# Editing an antibody Fv against CsiE

An arginine on a helix of the target, ringed by acidic side chains of the antibody, was the most distinctive residue of the modelled site. The target was stationary phase inducible protein CsiE from Enterobacteriaceae, and the binder was an antibody Fv. All structures and binding outcomes were computed, and none was measured.

Target sequence: MMSTLAPPSVLSAPQRRCQVLLTLFLPGQIATTQTFSSLNGVDDATVQEDIIGAGLEIQRYHRLTIATAQNGGYAIEGTPLNQRLCLLQWLRRGLRICPTFIAQHFTPTLKNCS

Starting design: VH: EVKLHQSGAELVNPGASVKISCKAPGYTNDNDDMEWVKQRPGHGLEWIGEIDLGDGSTNYNEKFKDKATFTADTSSNTAYMQLSSLTSDDSAVYYCAKWNLQYWGQGTTVTVSS VL: DIELTQSPSSMYASLGERVTITCKASQDGLSYRNWFQQKPGKSPKTLIYHTDILKDGVPSRFSGSGSGQDYSLIISSLEFEDMGIYYCLQITVTRITFGGGTKLELK

Predicted starting complex, target first:
């Protein structure tokens, strides 16, 4: 069913962070550490590093924060405009570095934007 | 003020290739795309595509996929665009731009002779 | 396919006049607009980015507005240095599209 062994660097840190960030924009989903460890095929320590790195990047360039919600999941906080701009920029990057992930999760968004 | 410096004008024969450079001054972050734009004399503008200077990933306008090839030298903050199999339709001014087209290069004129 | 229709294609205006240039997309979607000016023989100069944010160093007589499919660039009081060609562009997830341009000439 699932791959039992993959090369140690199947996903690079930029790819993992892109998938973490874009997952936080998906509606109707509680994204937890387990969500990201299953998504990216990495342990919880690596997930924490990826969340911190992604959070620093969106804070610097988009004035957004990744916060822990009361339900135990992660959420992006910031203005609706900044979230919209962040999503646009990271979808553009995701098409280059995570094309399979984009196809699996954002196909309706791409059809509406193309 | 951020200024992008492009290589000089080119006069080339039909069927040849040309390589245009675009250097960004100072440090650029890994999440910044370099855009390439074509402007024919007396006509509008066309987006050719983009390259991420940090990881070398590319996204091409389908119209230009068989015409343009992007590369980058991250150590010198320089992007390159190679145009192949040149015809008179390729005679144009070519621009690079960064920060989602907020900062533009000075342009490189390519003239394809007969 | 998203088309970007810029109007008018050219115009004459007097010094001090309020000028409005429009940019209409054929579809709504996740996108934003930039506006830039280009003078003969010169590279483009960005005026407005992210739809309505005035770029540093651009005179405050320039402003951008709009939502959905309909966007505008406004020059509140035309000055001689504002002659040139004005372009809108649309940035989407998959591509960048340019309007056809508006040539602004002194009346």
């Amino acid at each position: 069913m699932m791959s039992t062994l993959a090369p140690p660097s199947v996903l690079s840190a930029p790819q993992r962070r892109c998938q973490v960030l874009l997952t936080l924009f998906l509606p109707g989903q509680i994204a937890t550490t387990q969500t990201f460890s299953s998504l990216n095929g990495v342990d919880d320590a690596t997930v924490q590093e990826d969340i911190i790195g992604a959070g620093l990047e969106i804070q610097r360039y988009h004035r957004l924060t990744i916060a822990t919600a009361q339900n135990g999941g992660y959420a992006i906080e910031g203005t609706p405009l900044n979230q919209r701009l962040c999503l646009l920029q990271w979808l553009r990057r995701g098409l280059r570095i995570c094309p399979t992930f984009i196809a699996q999760h954002f196909t309706p968004t791409l059809k509406n934007c193309s | 003020e951020v200024k992008l410096h492009q290589s000089g004008a080119e006069l080339v024969n039909p069927g040849a290739s040309v390589k245009i450079s675009c250097k960004a001054p100072g440090y650029t972050n890994d999440n910044d795309d370099m855009e390439w734009v074509k402007q024919r004399p007396g006509h509008g503008l066309e987006w050719i595509g983009e390259i991420d200077l940090g990881d070398g990933s590319t996204n091409y306008n389908e119209k230009f996929k068989d015409k343009a090839t992007f590369t980058a030298d991250t150590s010198s903050n320089t992007a390159y665009m190679q145009l192949s199999s040149l015809t008179s339709d390729d005679s144009a001014v070519y621009y690079c731009a960064k920060w989602n087209l907020q900062y533009w290069g000075q342009g490189t004129t390519v003239t394809v002779s007969s | 396919d998203i088309e970007l229709t810029q109007s008018p294609s050219s115009m004459y205006a007097s010094l001090g006049e309020r000028v409005t240039i429009t940019c209409k997309a054929s579809q709504d979607g996740l996108s934003y607009r930039n506006w830039f000016q280009q003078k003969p023989g010169k590279s483009p100069k960005t005026l407005i980015y992210h739809t309505d944010i005035l770029k540093d160093g651009v005179p405050s007589r320039f402003s951008g507005s709009g939502s959905g499919q309909d966007y505008s660039l406004i020059i509140s009081s035309l000055e001689f240095e504002d002659m040139g060609i004005y372009y809108c562009l649309q940035i989407t997830v998959t591509r960048i599209t340019f309007g056809g341009g508006t040539k602004l000439e002194l009346k």

Binder residues are marked heavy or light and numbered sequentially along each chain. At the start, that arginine, target Arg96, formed salt bridges with heavy Asp33, Glu50 and Asp52. Target Arg92 and Arg93 also paired with heavy-chain carboxylates, while light Leu30 and Val93 covered a leucine-rich surface. Each trial edited the best design so far, called the working design.

## 1. Light G29L + I96A

Predicted binding by the light G29L + I96A variant trailed that of the working design. In CDR-L1, light Gly29 had made a backbone hydrogen bond to target Arg84, whereas leucine only grazed target Asn112 and Cys113. In CDR-L3, alanine gave up light Ile96's faint contact with target Arg92. Heavy-chain hydrogen bonds to target Tyr61 and Arg96 also disappeared, and neither edit could be blamed alone.

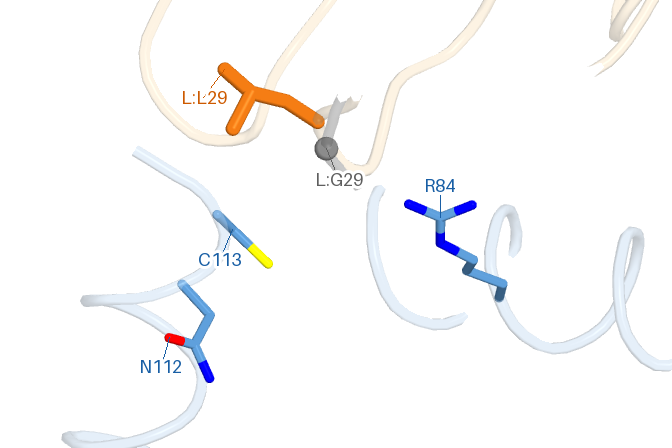
Light G29L near target Arg84, Asn112 and Cys113, with the old binder laid onto the new pose (old side chain gray, new orange, target blue). Here and below, any dashes link polar atoms that lie close in one sampled model; the text goes by what most predictions agree on, which may be fewer bonds.

## 2. Heavy N31S

Applied to the working design, heavy N31S was computed to be binding-neutral. The CDR-H1 asparagine had hydrogen-bonded to target Glu57 and Arg93. The shorter serine engaged only Glu57, through side chain and backbone, suggesting that the link to Arg93 was dispensable or compensated.

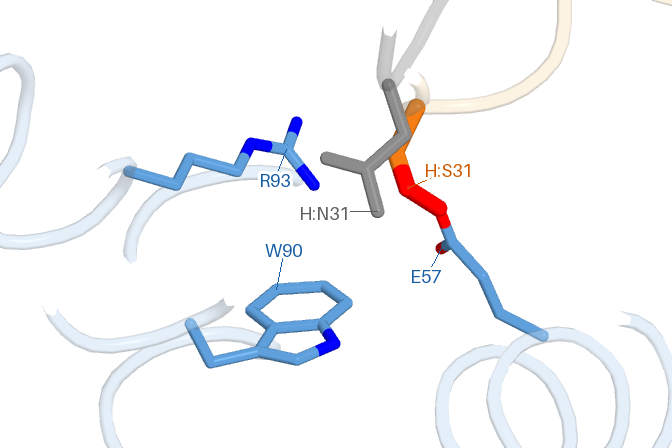
Heavy N31S with target Glu57, Trp90 and Arg93.

## 3. Heavy D32P + D33E

Heavy D32P + D33E was predicted to leave the Fv better able to bind, and both CDR-H1 edits were carried forward. Heavy Glu33 kept the salt bridge to target Arg96, packed against it and added a hydrogen bond to target Gln89, plausibly through its longer reach. Heavy position 32 had no steady contact before or after, although proline may have stiffened the loop. Nearby, heavy Asp30 gained packing on target Tyr61, while heavy Asn29 and Asn31 lost hydrogen bonds to target Tyr61 and Glu57, respectively. The edits' contributions could not be separated.

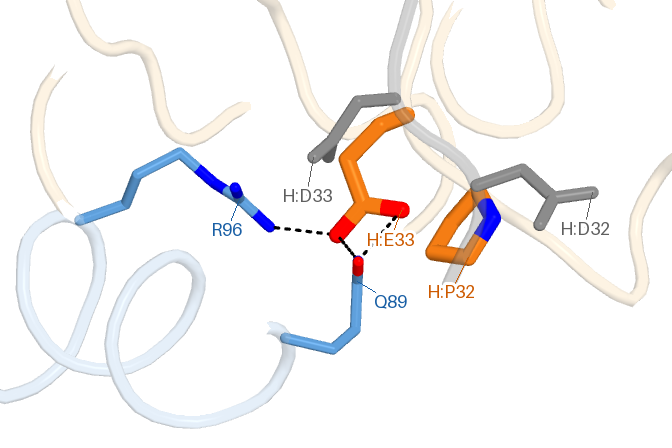
Heavy D32P + D33E with target Gln89 and Arg96.

## 4. Light T94S

Light T94S was expected to make the Fv neither a tighter nor a looser binder. The CDR-L3 threonine had by now only skimmed the target, and serine hydrogen-bonded to the backbone of target Cys113. Light Ile2 lost its packing on target Ser114, perhaps cancelling that gain.

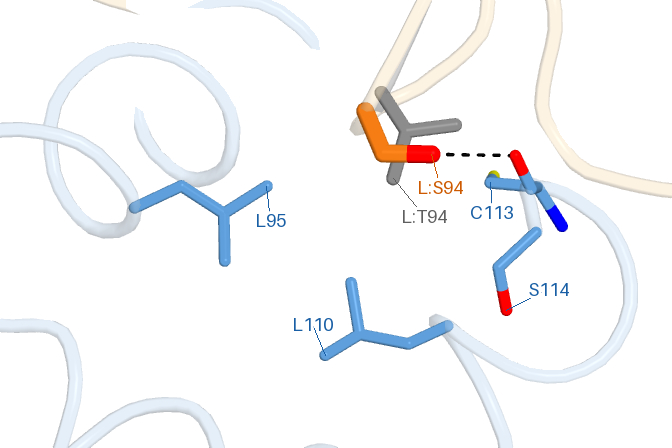
Light T94S with target Leu95, Leu110, Cys113 and Ser114.

## 5. Heavy D30A + light T94P

Our model estimated that heavy D30A + light T94P did not appreciably change binding. Alanine surrendered heavy Asp30's salt bridge to target Arg60 and hydrogen bonds to target Tyr61, but still rested against the ring and made a backbone hydrogen bond to target Gln89. Light Pro94 added a backbone hydrogen bond to target Arg92, so gains and losses may have balanced.

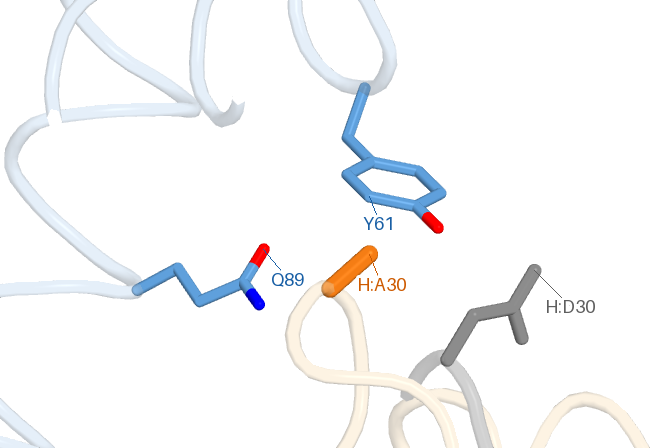
Heavy D30A with target Tyr61 and Gln89, the old binder laid onto the new pose.

## 6. Heavy N31R

With heavy N31R, the modelled complex seemed about as tightly bound. Arginine packed against target Tyr61, which asparagine had merely brushed. The cost of ordering a long, flexible side chain may have offset the closer contact.

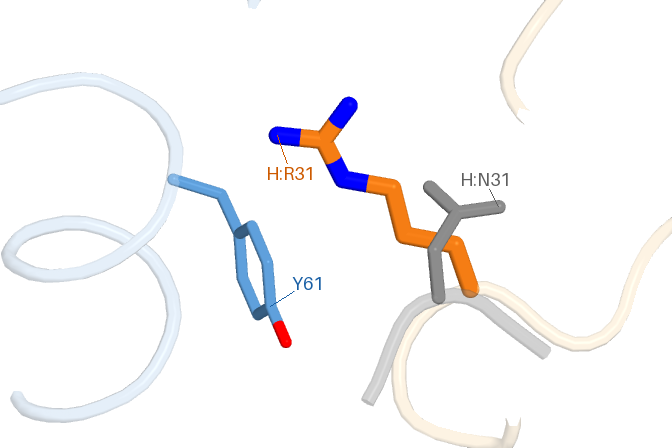
Heavy N31R with target Tyr61.

## 7. Light L30N

Computed binding by the light L30N variant fell behind that of the working design. The CDR-L1 leucine had nestled against target Arg84, Leu87, Leu88 and Cys113, of which asparagine retained only Cys113. A polar amide was probably a poor match for this largely nonpolar patch.

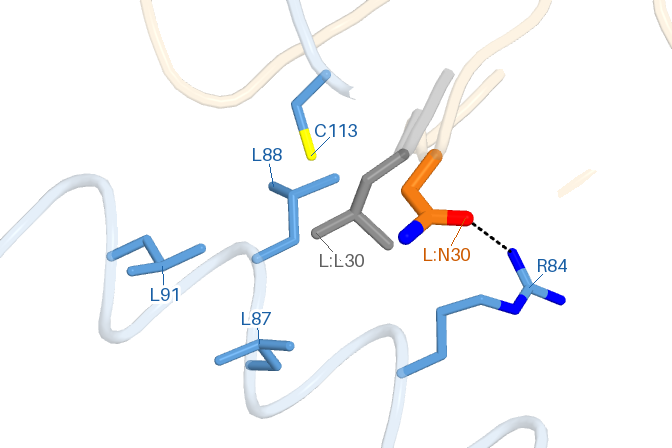
Light L30N with target Arg84, Leu87, Leu88, Leu91 and Cys113.

## 8. Heavy D30T

Applied to the working design, heavy D30T favored predicted binding and was kept. Threonine preserved packing on target Tyr61 but lost the aspartate's hydrogen bonds to it and the salt bridge to target Arg60. Light Tyr32 also lost its packing on target Leu88. The contacts did not explain the improvement, though a neutral side chain costs less to remove from water than a carboxylate.

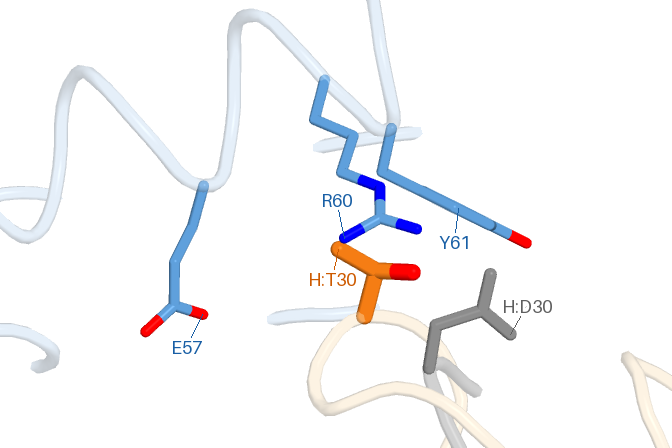
Heavy D30T with target Glu57, Arg60 and Tyr61, the old binder laid onto the new pose.

## 9. Heavy D55S

Heavy D55S was predicted to leave the Fv far less able to bind. Both aspartate and serine at this CDR-H2 position only grazed target Ile97, and packing increased elsewhere, so direct contacts did not account for the drop. Heavy Asp55 had paired with target Arg93 in the starting design, and its charge may still have attracted the arginine-rich helix from a distance.

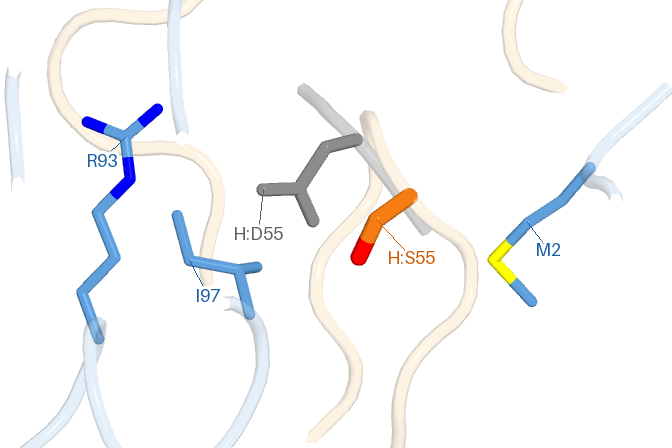
Heavy D55S with target Met2, Arg93 and Ile97.

## 10. Light L30R + T92Y

Light L30R + T92Y was expected to make the Fv a much looser binder. Light Leu30 had packed against target Arg84, Leu87 and Leu88, and light Thr92 in CDR-L3 had made a backbone hydrogen bond to target Arg92. The variant could not be placed reliably on the target, leaving its contacts unknown. Positive charge beside target Arg84 and crowding by tyrosine were both possible causes.

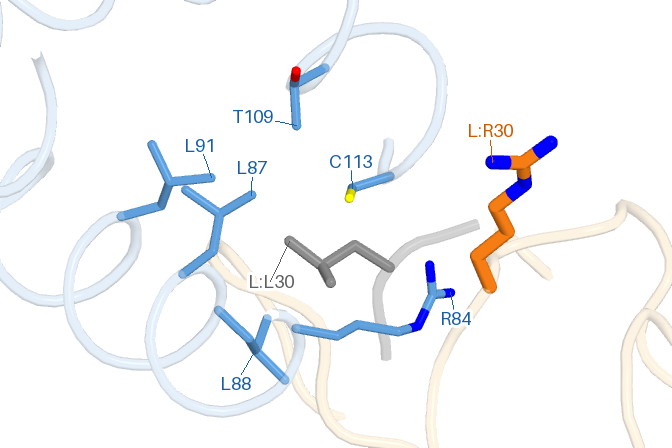
Light L30R laid onto the earlier design's pose, with target Arg84, Leu87, Leu88, Leu91, Thr109 and Cys113.

## 11. Heavy S57F

Our model estimated that heavy S57F sharply diminished binding. Phenylalanine still lay against target Arg96 but lacked the CDR-H2 serine's hydrogen bond to it. That arginine also lost its salt bridge with heavy Glu50 and its packing with heavy Glu33 and Asn59. The bulky ring apparently disrupted the surrounding polar network, and new light-chain contacts did not compensate.

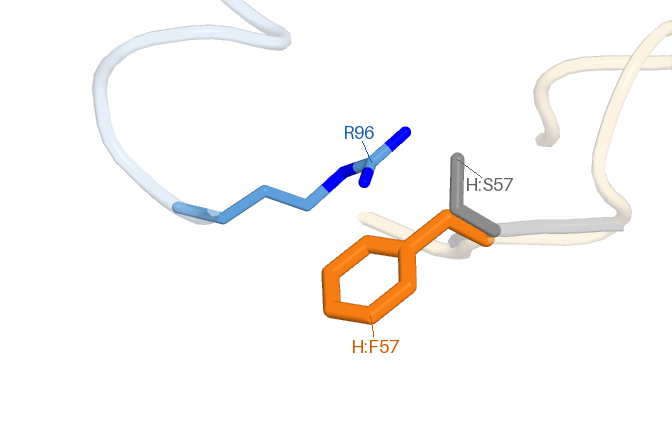
Heavy S57F with target Arg96, the old binder laid onto the new pose.

## 12. Heavy N31P

With heavy N31P, the modelled complex seemed more tightly bound, and the edit joined the working design. Proline turned a marginal contact with target Tyr61 into packing. Hydrogen bonds also formed between heavy Asn29 and target Arg60, the heavy Thr30 backbone and target Tyr61, and heavy Glu33 and target Gln89. Since arginine here had earlier packed on the same tyrosine without benefit, proline may have helped mainly by shaping CDR-H1.

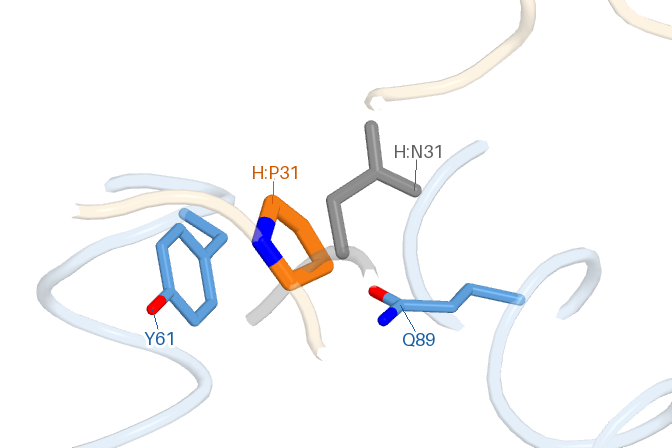
Heavy N31P with target Tyr61 and Gln89.

## 13. Light Q90E

Predicted binding by the light Q90E variant resembled that of the working design. Neither side chain at this CDR-L3 position touched the target steadily, so the added charge apparently found no partner there. Light His50 gained packing on target Leu81 without evident benefit.

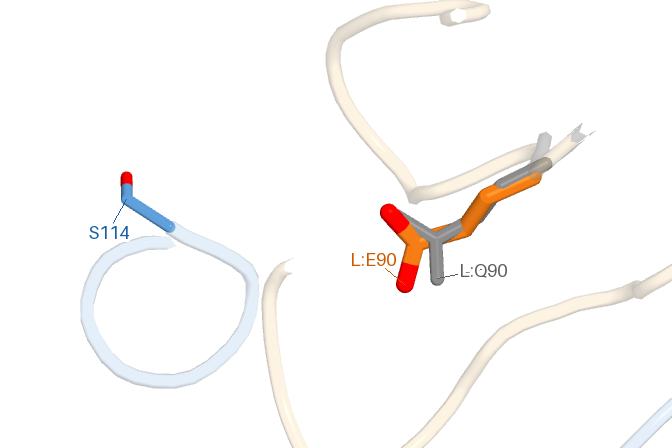
Light Q90E with target Ser114.

## 14. Light R95T

Applied to the working design, light R95T was modelled as binding-neutral. The CDR-L3 arginine had only brushed target Arg92, whereas threonine made a backbone hydrogen bond to it. Light Tyr32 and His50 gained packing on target Leu85 and Leu81, respectively. Why these additions brought no advantage was unclear.

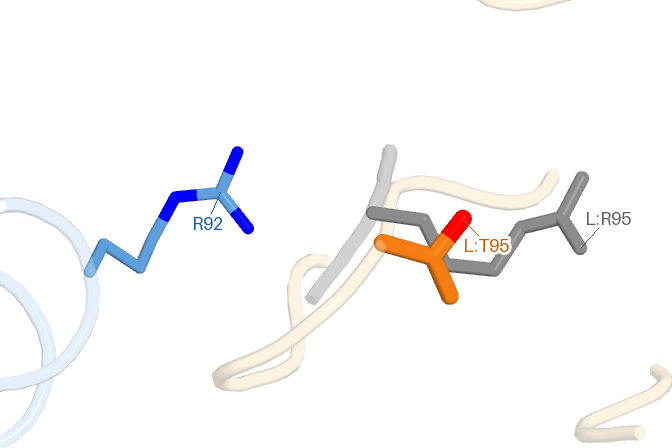
Light R95T with target Arg92.

## 15. Light G29M + T94G

Light G29M + T94G was predicted to leave the Fv about as able to bind. Light position 29 traded glancing contacts with target Asn112 and Cys113 for a similar touch on Lys111, and light position 94 still skimmed target Arg92 and Leu95. Light Val93 gained contact with target Arg92 and lost Cys113, while light Ile2 lost target Ser114, in what appeared to be an even exchange.

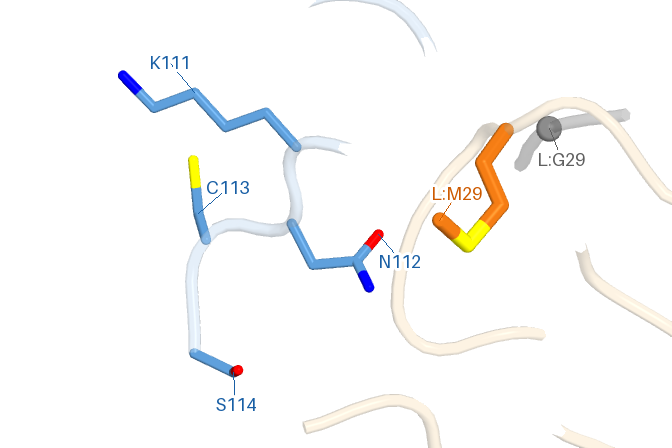
Light G29M with target Lys111, Asn112, Cys113 and Ser114.

## 16. Light G29M + R95T

Light G29M + R95T was expected to make binding neither tighter nor looser. In place of marginal contacts, light Met29 packed against target Cys113 and the light Thr95 backbone again hydrogen-bonded to target Arg92. These contacts seemed to add little even in combination.

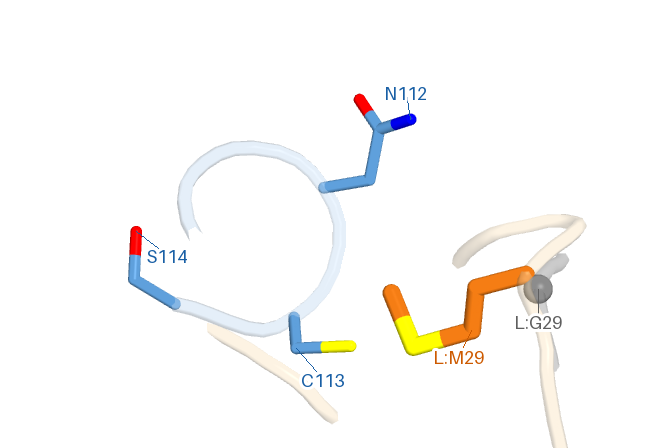
Light G29M with target Asn112, Cys113 and Ser114.

## 17. Light G29M

Our model estimated that light G29M alone left binding essentially unchanged. Methionine packed against target Cys113, which glycine had scarcely reached. Light Tyr32 gained packing on target Leu85, while heavy Asn29 lost its hydrogen bond to target Arg60. Light position 29 thus appeared to tolerate a larger, flexible side chain without profiting from it.

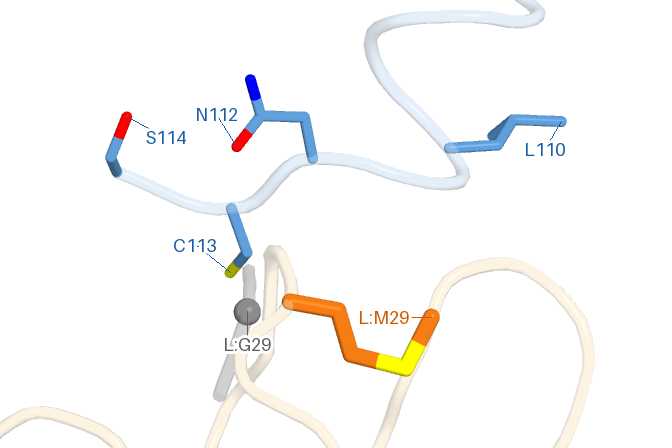
Light G29M with target Leu110, Asn112, Cys113 and Ser114.

## The best design

The best design came from trial 12 and carried heavy D30T + N31P + D32P + D33E, all in CDR-H1, with the light chain unchanged. It was predicted to bind far better than the starting design, and its interface was modelled with confidence.

Final design: VH: EVKLHQSGAELVNPGASVKISCKAPGYTNTPPEMEWVKQRPGHGLEWIGEIDLGDGSTNYNEKFKDKATFTADTSSNTAYMQLSSLTSDDSAVYYCAKWNLQYWGQGTTVTVSS VL: DIELTQSPSSMYASLGERVTITCKASQDGLSYRNWFQQKPGKSPKTLIYHTDILKDGVPSRFSGSGSGQDYSLIISSLEFEDMGIYYCLQITVTRITFGGGTKLELK

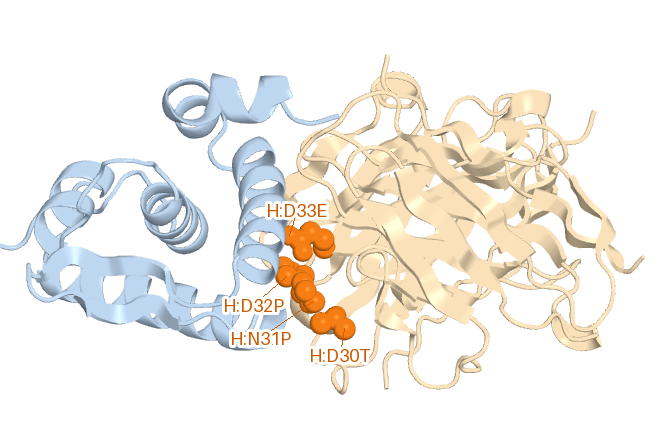
The whole final complex, with the target pale blue, the binder pale orange and side chains that differ from the start as orange spheres.

## What CsiE wants from a binder

The predictions favored acidic and small polar side chains around the target's arginines. Heavy Glu33, Glu50 and Asp52 formed salt bridges with target Arg96, supported by heavy Ser57 and Asn59. Target Arg92 was held by heavy Glu50, light Ile91 and the light Thr92 backbone. Aspartate was preferred to serine at heavy 55 despite little direct contact.

They also favored aliphatic side chains on the leucine-rich surface, with light Leu30 against target Leu87 and Leu88, and light Val93 against target Leu88, Leu91, Leu95 and Leu110. Beside target Tyr61 and Gln89, the preferred CDR-H1 had threonine at heavy 30, prolines at 31 and 32 and glutamate at 33, the last two tested only together.

The predictions argued against a bulky ring at heavy 57, loss of the charge at heavy 55 and a polar residue at light 30, as well as the light-chain pairs L30R + T92Y and G29L + I96A. Extra contacts at light 29, 94 and 95 brought no predicted gain, so a new contact alone was a poor guide to a better design.